Editing an antibody against a DUF503 protein

The target is a DUF503 domain-containing protein from the Terrabacteria group of bacteria, and the sequence may cover just one domain. The site spans a helical surface, neighboring strands and nearby loops. Nothing here comes from an assay: the structures and all effects on binding are a model's predictions.

Target sequence: MPAFVGLLTIDLQIPGASTLKQKRSAVKSLRERLVRQFSASVAETDQLDDPRRATLAVACVSGDKKHVEKVLANIEAAACRDRDVIVEGAFAEIL

Starting antibody Fv: VH: QVQLQQSGAELMKPGASVKISCKATGYDLFDGPLEWVKQRPGHGLEWIGEIYPLFGITHYNEKFKGKATFTADKSSNTAYMQLSSLTSEDSAVYYCARRLGLLTKTEIYWGQGTSVTVSS VL: DIKMTQSPSSMYASLGERVTITCKASQDVYNLLNWFQQKPGKSPKTLIYRASNLQDGVPSRFSGSGSGQDYSLTISSLEYEDMGIYYCLQGHGYHSTFGSGTKLEIK

Residues marked HC (heavy chain) or LC (light chain) belong to the antibody, and unmarked residues to the target. Numbering runs sequentially along each chain, not by an antibody convention.

The site's helical part includes Arg33, Gln37, Phe38 and much of the stretch from His67 to Arg81. Strands supply Leu8 and Ile86 through Ala92, and loops supply Pro15, Asp82 and Arg83. Each variant is made from, and compared with, the working design, meaning the best so far.

1. Should I expect HC T104R to boost binding? Prediction: Yes, a boost is likely. HC Thr104, in CDR-H3, has no steady contact with the target, whereas the longer arginine just reaches Glu69, Lys70 and Ala73. Attraction to Glu69 may contribute, but Lys70 is positive too, and such faint contacts do not settle the cause. The edit joins the working design.

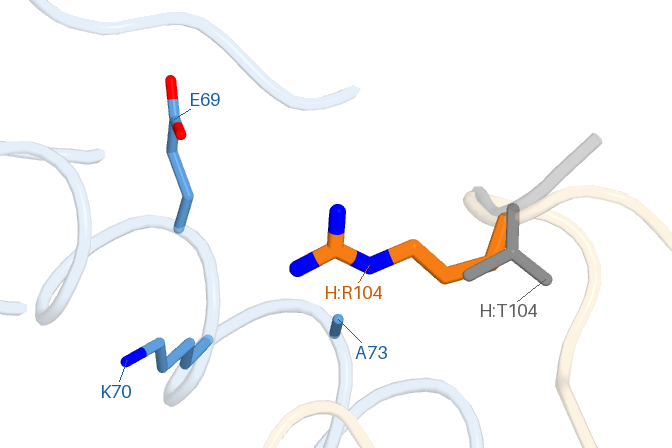
HC T104R near Glu69, Lys70 and Ala73, with the old side chain gray, the new one orange and target residues blue. Throughout, dashed lines are the polar contacts of just the one model drawn; some don't hold up in repeat predictions, and the text doesn't count them.

2. Does HC R99L help or hurt? Prediction: Neither. HC Arg99, in CDR-H3, hydrogen-bonds to the Ala77 backbone and lies against Arg81 despite their shared charge. Leucine keeps neither contact. HC Leu100 now meets Arg81, while HC Leu102 trades its backbone bond to Glu76 for close contact with Glu76 and Ala77. Relief from repulsion and the new packing may offset the losses. HC Arg99 stays.

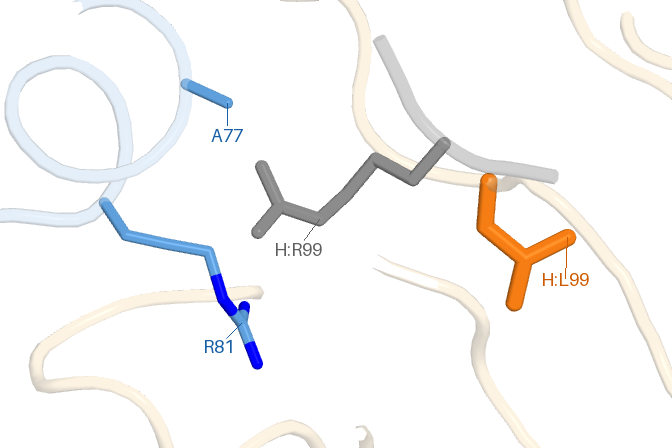
HC R99L beside Ala77 and Arg81.

3. Determine whether binding rises after LC G91L. Prediction: Yes, it rises. This CDR-L3 position hydrogen-bonds to Arg81 through its backbone as either glycine or leucine. The new contact appears elsewhere, between HC Tyr52 and Ala77. Leucine is less flexible than glycine and may steady the loop or its fit with the heavy chain, an indirect benefit. The edit is carried forward.

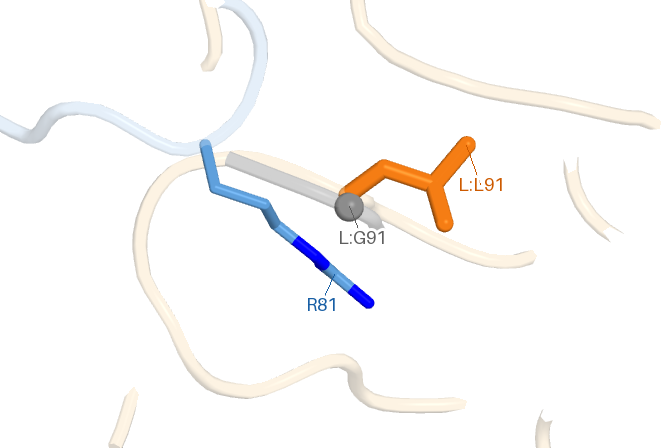
LC G91L beside Arg81.

4. Would you expect LC H95D to loosen this binder's hold on the target? Prediction: No, the hold is essentially unchanged. Histidine and aspartate both only graze Arg81 from this CDR-L3 position, and HC Leu54 loses touch with Asn74. An acid near an arginine looks attractive, but no salt bridge forms, perhaps because the side chain is poorly placed for one. The edit is dropped.

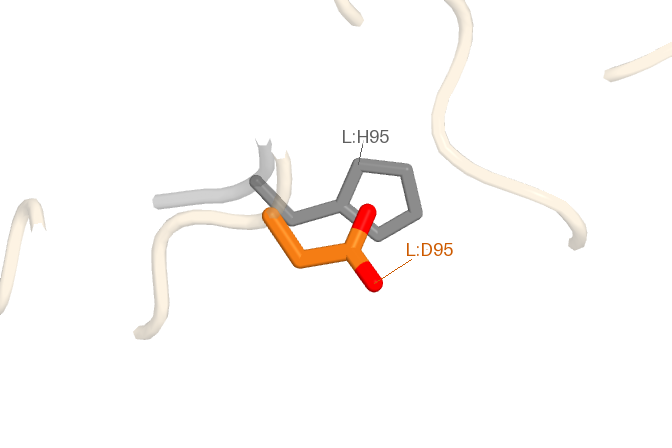
LC H95D, with no target residue near enough to draw.

5. Should I expect HC P33F to boost binding? Prediction: No, expect a steep decline. Proline and phenylalanine both rest against Ala77 from CDR-H1. With the larger ring, however, HC Phe30 and HC Asp31 lose their backbone hydrogen bonds to Asn74, and HC Arg99 loses its bond to Ala77. The extra bulk, or the loss of proline's rigidity, probably disturbs the loop's close fit to the helix. HC Pro33 is retained.

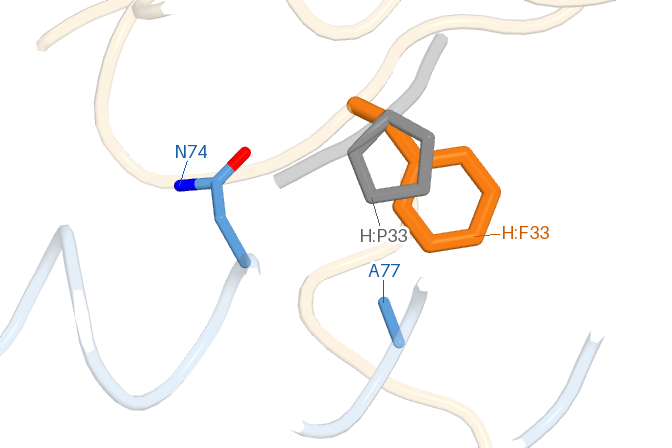
HC P33F beside Asn74 and Ala77.

6. Does LC L32D help or hurt? Prediction: Hurts. LC Leu32, in CDR-L1, brushes Cys80 and Ile86, while aspartate makes no lasting contact. HC Tyr52 also swaps its contact with Ala77 for one with Asn74, and HC Leu54 loses Asn74. A short, charged side chain probably suits this nonpolar spot poorly, since it costs energy to pull away from water. The working design is unchanged.

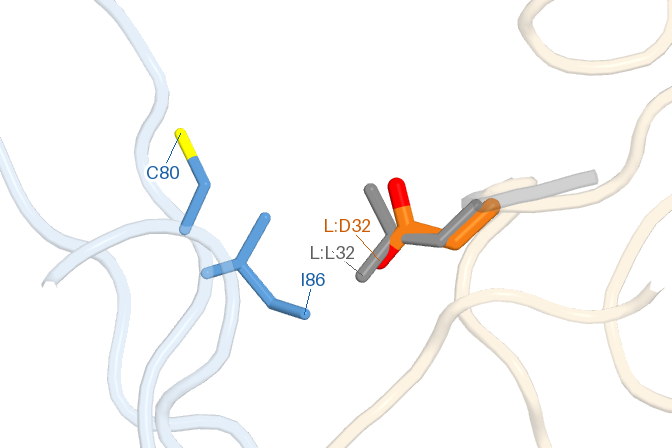
LC L32D near Cys80 and Ile86.

7. Determine whether binding rises after HC L54T, HC I57T and LC G93W together. Prediction: No, it falls sharply. The model cannot place this variant reliably, so only the old contacts are known. In CDR-H2, HC Leu54 covers His67, Lys70, Val71 and Asn74, and HC Ile57 meets Gln37 and Phe38. LC Gly93 bonds to Arg81 through its backbone. Threonines offer less nonpolar surface and tryptophan may crowd CDR-L3, but the effects cannot be separated. None is kept.

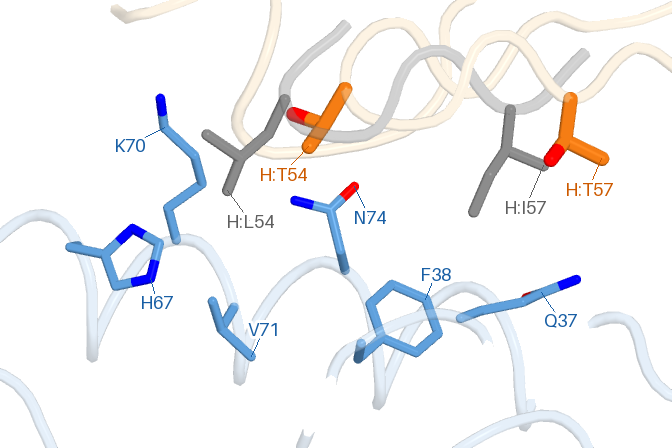
HC L54T and HC I57T with Gln37, Phe38, His67, Lys70, Val71 and Asn74.

8. Would you expect HC F55H, HC L103F and LC H92E together to loosen the hold? Prediction: Yes, it loosens greatly. Again no trustworthy binding arrangement emerges. Beforehand, HC Phe55 nestles against Phe38, Val71 and Asn74, HC Leu103 reaches Leu8, Glu76 and Ala90 through Ala92, and LC His92 bonds to the Arg83 backbone. Added polarity, bulk or charge could each disrupt these fits, so no single edit can be blamed. All are discarded.

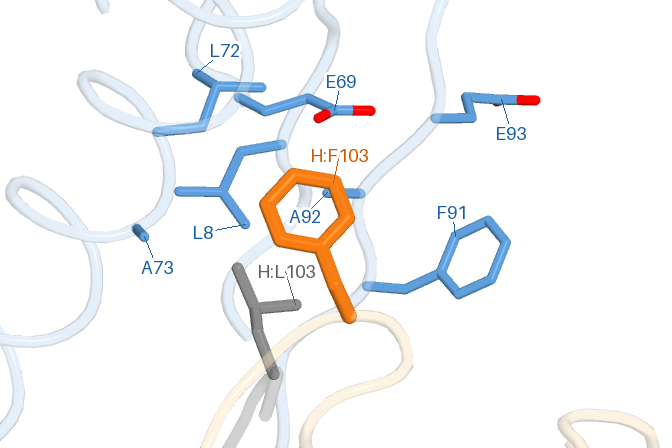
HC L103F among residues including Leu8, Leu72, Phe91 and Ala92.

9. Should I expect HC E50L, LC Y30L and LC H92D together to boost binding? Prediction: No, expect a decline. The antibody docks differently, and the salt bridge from HC Glu50 to Arg81 is gone. LC position 30 leaves Pro15 and Ile86 for Gln47 and Arg53. LC position 92 leaves Arg83 and forms a salt bridge with Arg53, but lies near the like charges of Asp11 and Glu88. The new contacts apparently fail to repay the old, and the set is dropped.

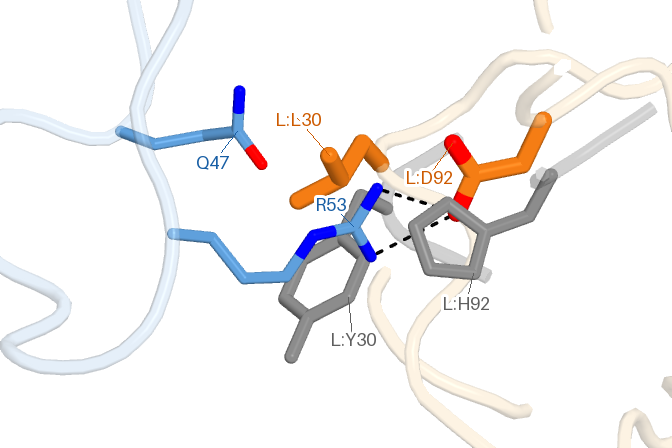
LC H92D and LC Y30L near Gln47 and Arg53, with the earlier binder overlaid on the variant's pose.

10. Does LC L91D help or hurt? Prediction: Hurts. Aspartate loses the backbone hydrogen bond to Arg81 that both glycine and leucine make, and only skims Cys80 and Arg81. HC Arg99 also lets go of Ala77 and Arg81, although HC Leu102 and HC Leu103 pick up Ala73 and Gly89, respectively. The position seems to serve through backbone placement, which a charged side chain may upset. LC Leu91 remains.

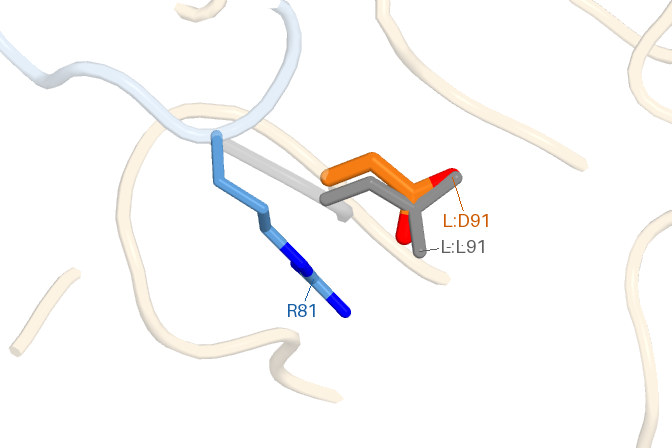
LC L91D beside Arg81.

11. Determine whether binding rises after HC G101T, LC L32M and LC H95T together. Prediction: Yes, it rises. Where HC Gly101 hardly meets the helix, threonine hydrogen-bonds to Glu76 and rests on Ala77, a good match for its hydroxyl and methyl groups. LC Thr95 gains a backbone bond to Arg81, and LC Met32 stays nonpolar and lightly touches Cys80. HC Tyr52 also gains a bond to the Ala77 backbone. The credit cannot be divided, and all three edits enter the working design.

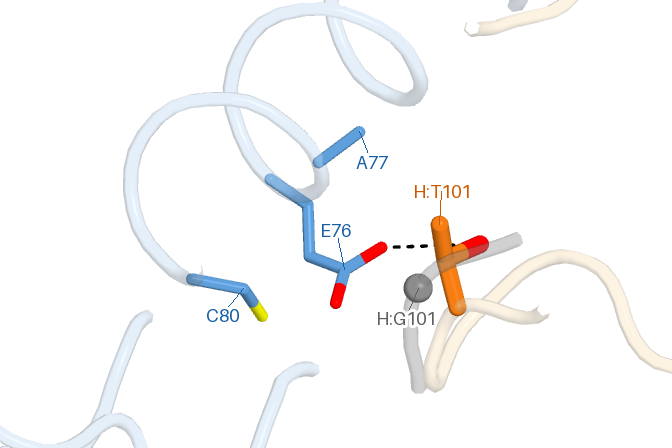
HC G101T beside Glu76, Ala77 and Cys80.

12. Would you expect HC E50N to loosen the hold? Prediction: Yes, it loosens greatly. HC Glu50, in CDR-H2, forms a salt bridge with Arg81, which the shorter, neutral asparagine cannot replace. The antibody shifts, losing hydrogen bonds from HC Asp31 to Asn74 and from HC Tyr52 and HC Arg99 to Ala77. This suggests that the charge pair helps position the wider interface. HC Glu50 stays.

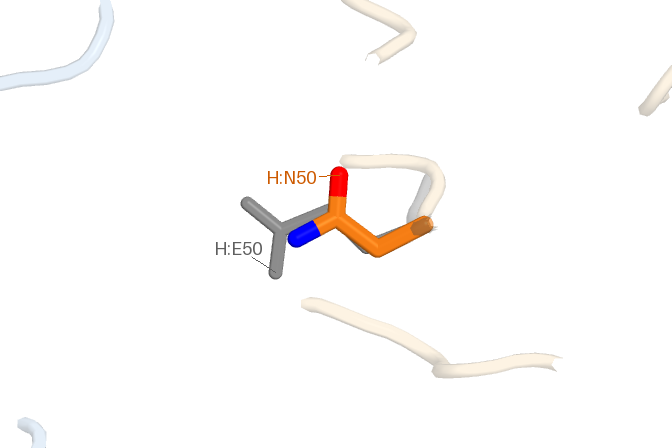
HC E50N, with the earlier binder overlaid on the variant's pose and no target residue near enough to draw.

13. Should I expect LC Y94E to boost binding? Prediction: No, expect no real change. LC Tyr94, in CDR-L3, hydrogen-bonds to Arg33 and lies against both Arg33 and Arg81. Glutamate gives these up for a salt bridge with Arg83. An aromatic ring and an acid can each partner arginine, and here the exchange seems about even. The tyrosine is kept.

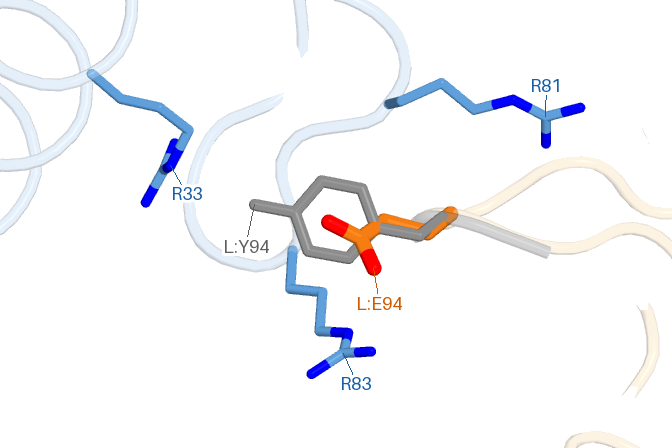
LC Y94E among Arg33, Arg81 and Arg83.

14. Does HC R99L help or hurt in the present working design? Prediction: Neither. Leucine again gives up the arginine's contacts with Ala77 and Arg81, and HC Leu100 now meets both. HC Tyr52 loses its bond to Ala77, and HC Thr101 loses Glu76 and Ala77. As before, repacking and reduced repulsion may balance the lost hydrogen bonds. The edit is not adopted.

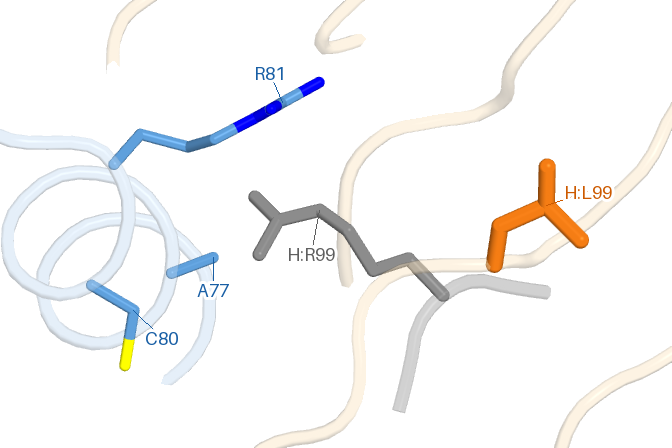
HC R99L near Ala77, Cys80 and Arg81.

15. Determine whether binding rises after HC F55Y. Prediction: No, it falls sharply. HC Phe55 sits against Phe38, Val71 and Asn74. With tyrosine the antibody adopts another pose, in which the ring meets Ile86 and the residue bonds to the Val87 backbone. The original, largely nonpolar patch probably cannot accommodate a hydroxyl, a reading that also fits the histidine in variant 8. HC Phe55 is retained.

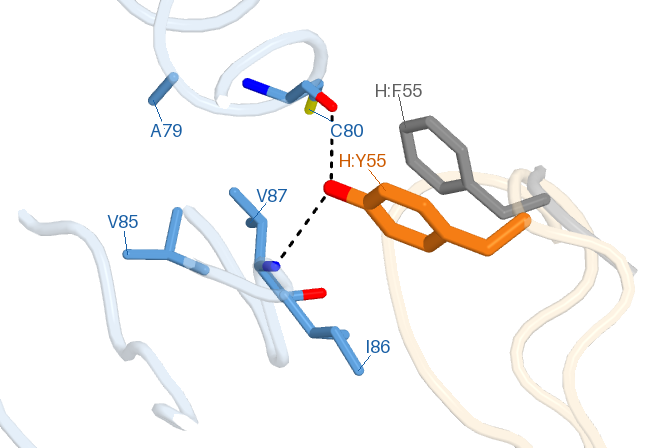
HC F55Y near Cys80, Val85, Ile86 and Val87, with the earlier binder overlaid on the variant's pose.

16. Would you expect HC L102Y to loosen the hold? Prediction: Yes, it loosens. HC Leu102 lies on Gly89 and Ala90 and bonds to Glu76 through its backbone. Tyrosine instead meets Cys80 and hydrogen-bonds to Arg81. HC Arg104 gains a salt bridge with Glu76, but HC Glu35 loses its bridge to Arg81, and HC Tyr52 and HC Arg99 lose their bonds to Ala77. The ring seems to intrude on an established network, and the edit is dropped.

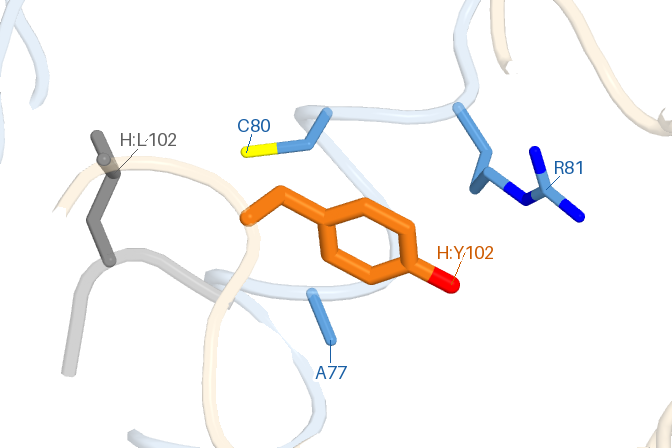
HC L102Y near Ala77, Cys80 and Arg81, with the earlier binder overlaid on the variant's pose.

17. Should I expect HC D28N to boost binding? Prediction: No, expect a steep decline. HC Asp28, in CDR-H1, forms a salt bridge with Lys70. Asparagine has nearly the same shape and still touches Lys70, but the bridge disappears, the antibody shifts, and HC Tyr52 and HC Arg99 lose their bonds to Ala77. With size almost constant, the missing charge is the likely cause. HC Asp28 stays.

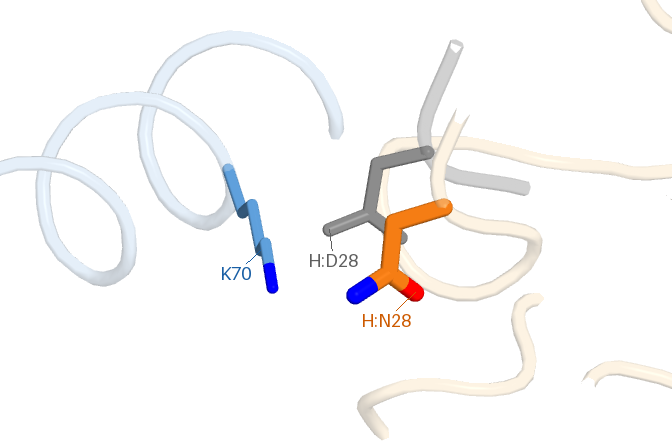
HC D28N beside Lys70.

The best design overall is variant 11, carrying HC G101T, HC T104R, LC L32M, LC G91L and LC H95T. It is predicted to bind far better than the starting antibody, and its interface is modelled with confidence.

Final sequence: VH: QVQLQQSGAELMKPGASVKISCKATGYDLFDGPLEWVKQRPGHGLEWIGEIYPLFGITHYNEKFKGKATFTADKSSNTAYMQLSSLTSEDSAVYYCARRLTLLRKTEIYWGQGTSVTVSS VL: DIKMTQSPSSMYASLGERVTITCKASQDVYNMLNWFQQKPGKSPKTLIYRASNLQDGVPSRFSGSGSGQDYSLTISSLEYEDMGIYYCLQLHGYTSTFGSGTKLEIK

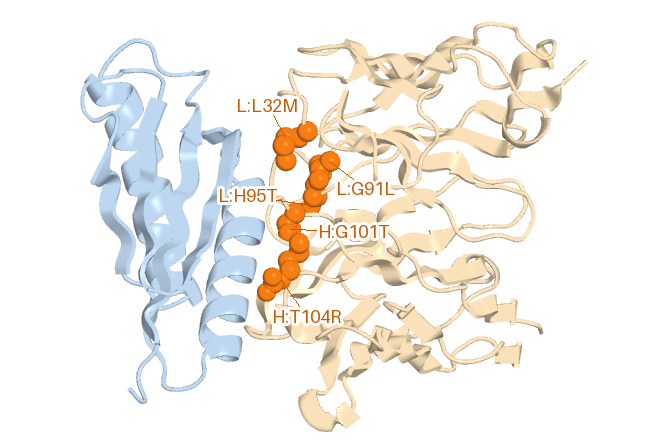
The whole final complex, with the target pale blue, the binder pale orange and side chains that differ from the start as orange spheres.

What does this target want from a binder? The predictions favor acids placed to form salt bridges: HC Asp28 with Lys70, and HC Glu50, alongside HC Glu35, with Arg81. They also favor a CDR-L3 whose backbone hydrogen-bonds to Arg81, with uncharged leucine at LC position 91.

Along the helices, the favored design has compact HC Pro33 against Ala77 and nonpolar HC Phe55 against Phe38 and Val71, flanked by HC Leu54 and HC Ile57. HC Leu102 and HC Leu103 cover the strand around Ala90. Arginine is preferred to threonine at HC position 104, for reasons the contacts leave unclear. Small, polar HC Thr101 suits Glu76 and Ala77, though its benefit is seen only together with LC Met32 and LC Thr95. HC position 99 and LC positions 94 and 95 tolerate the alternatives tried.

The predictions argue against neutralizing HC Asp28 or HC Glu50, adding a hydroxyl to HC Phe55, putting aromatic rings at HC positions 33 or 102, and placing aspartate at LC positions 32 or 91. Although the site is rich in arginine, they favor an acid only where it can pair with a positive charge without disturbing its neighbors.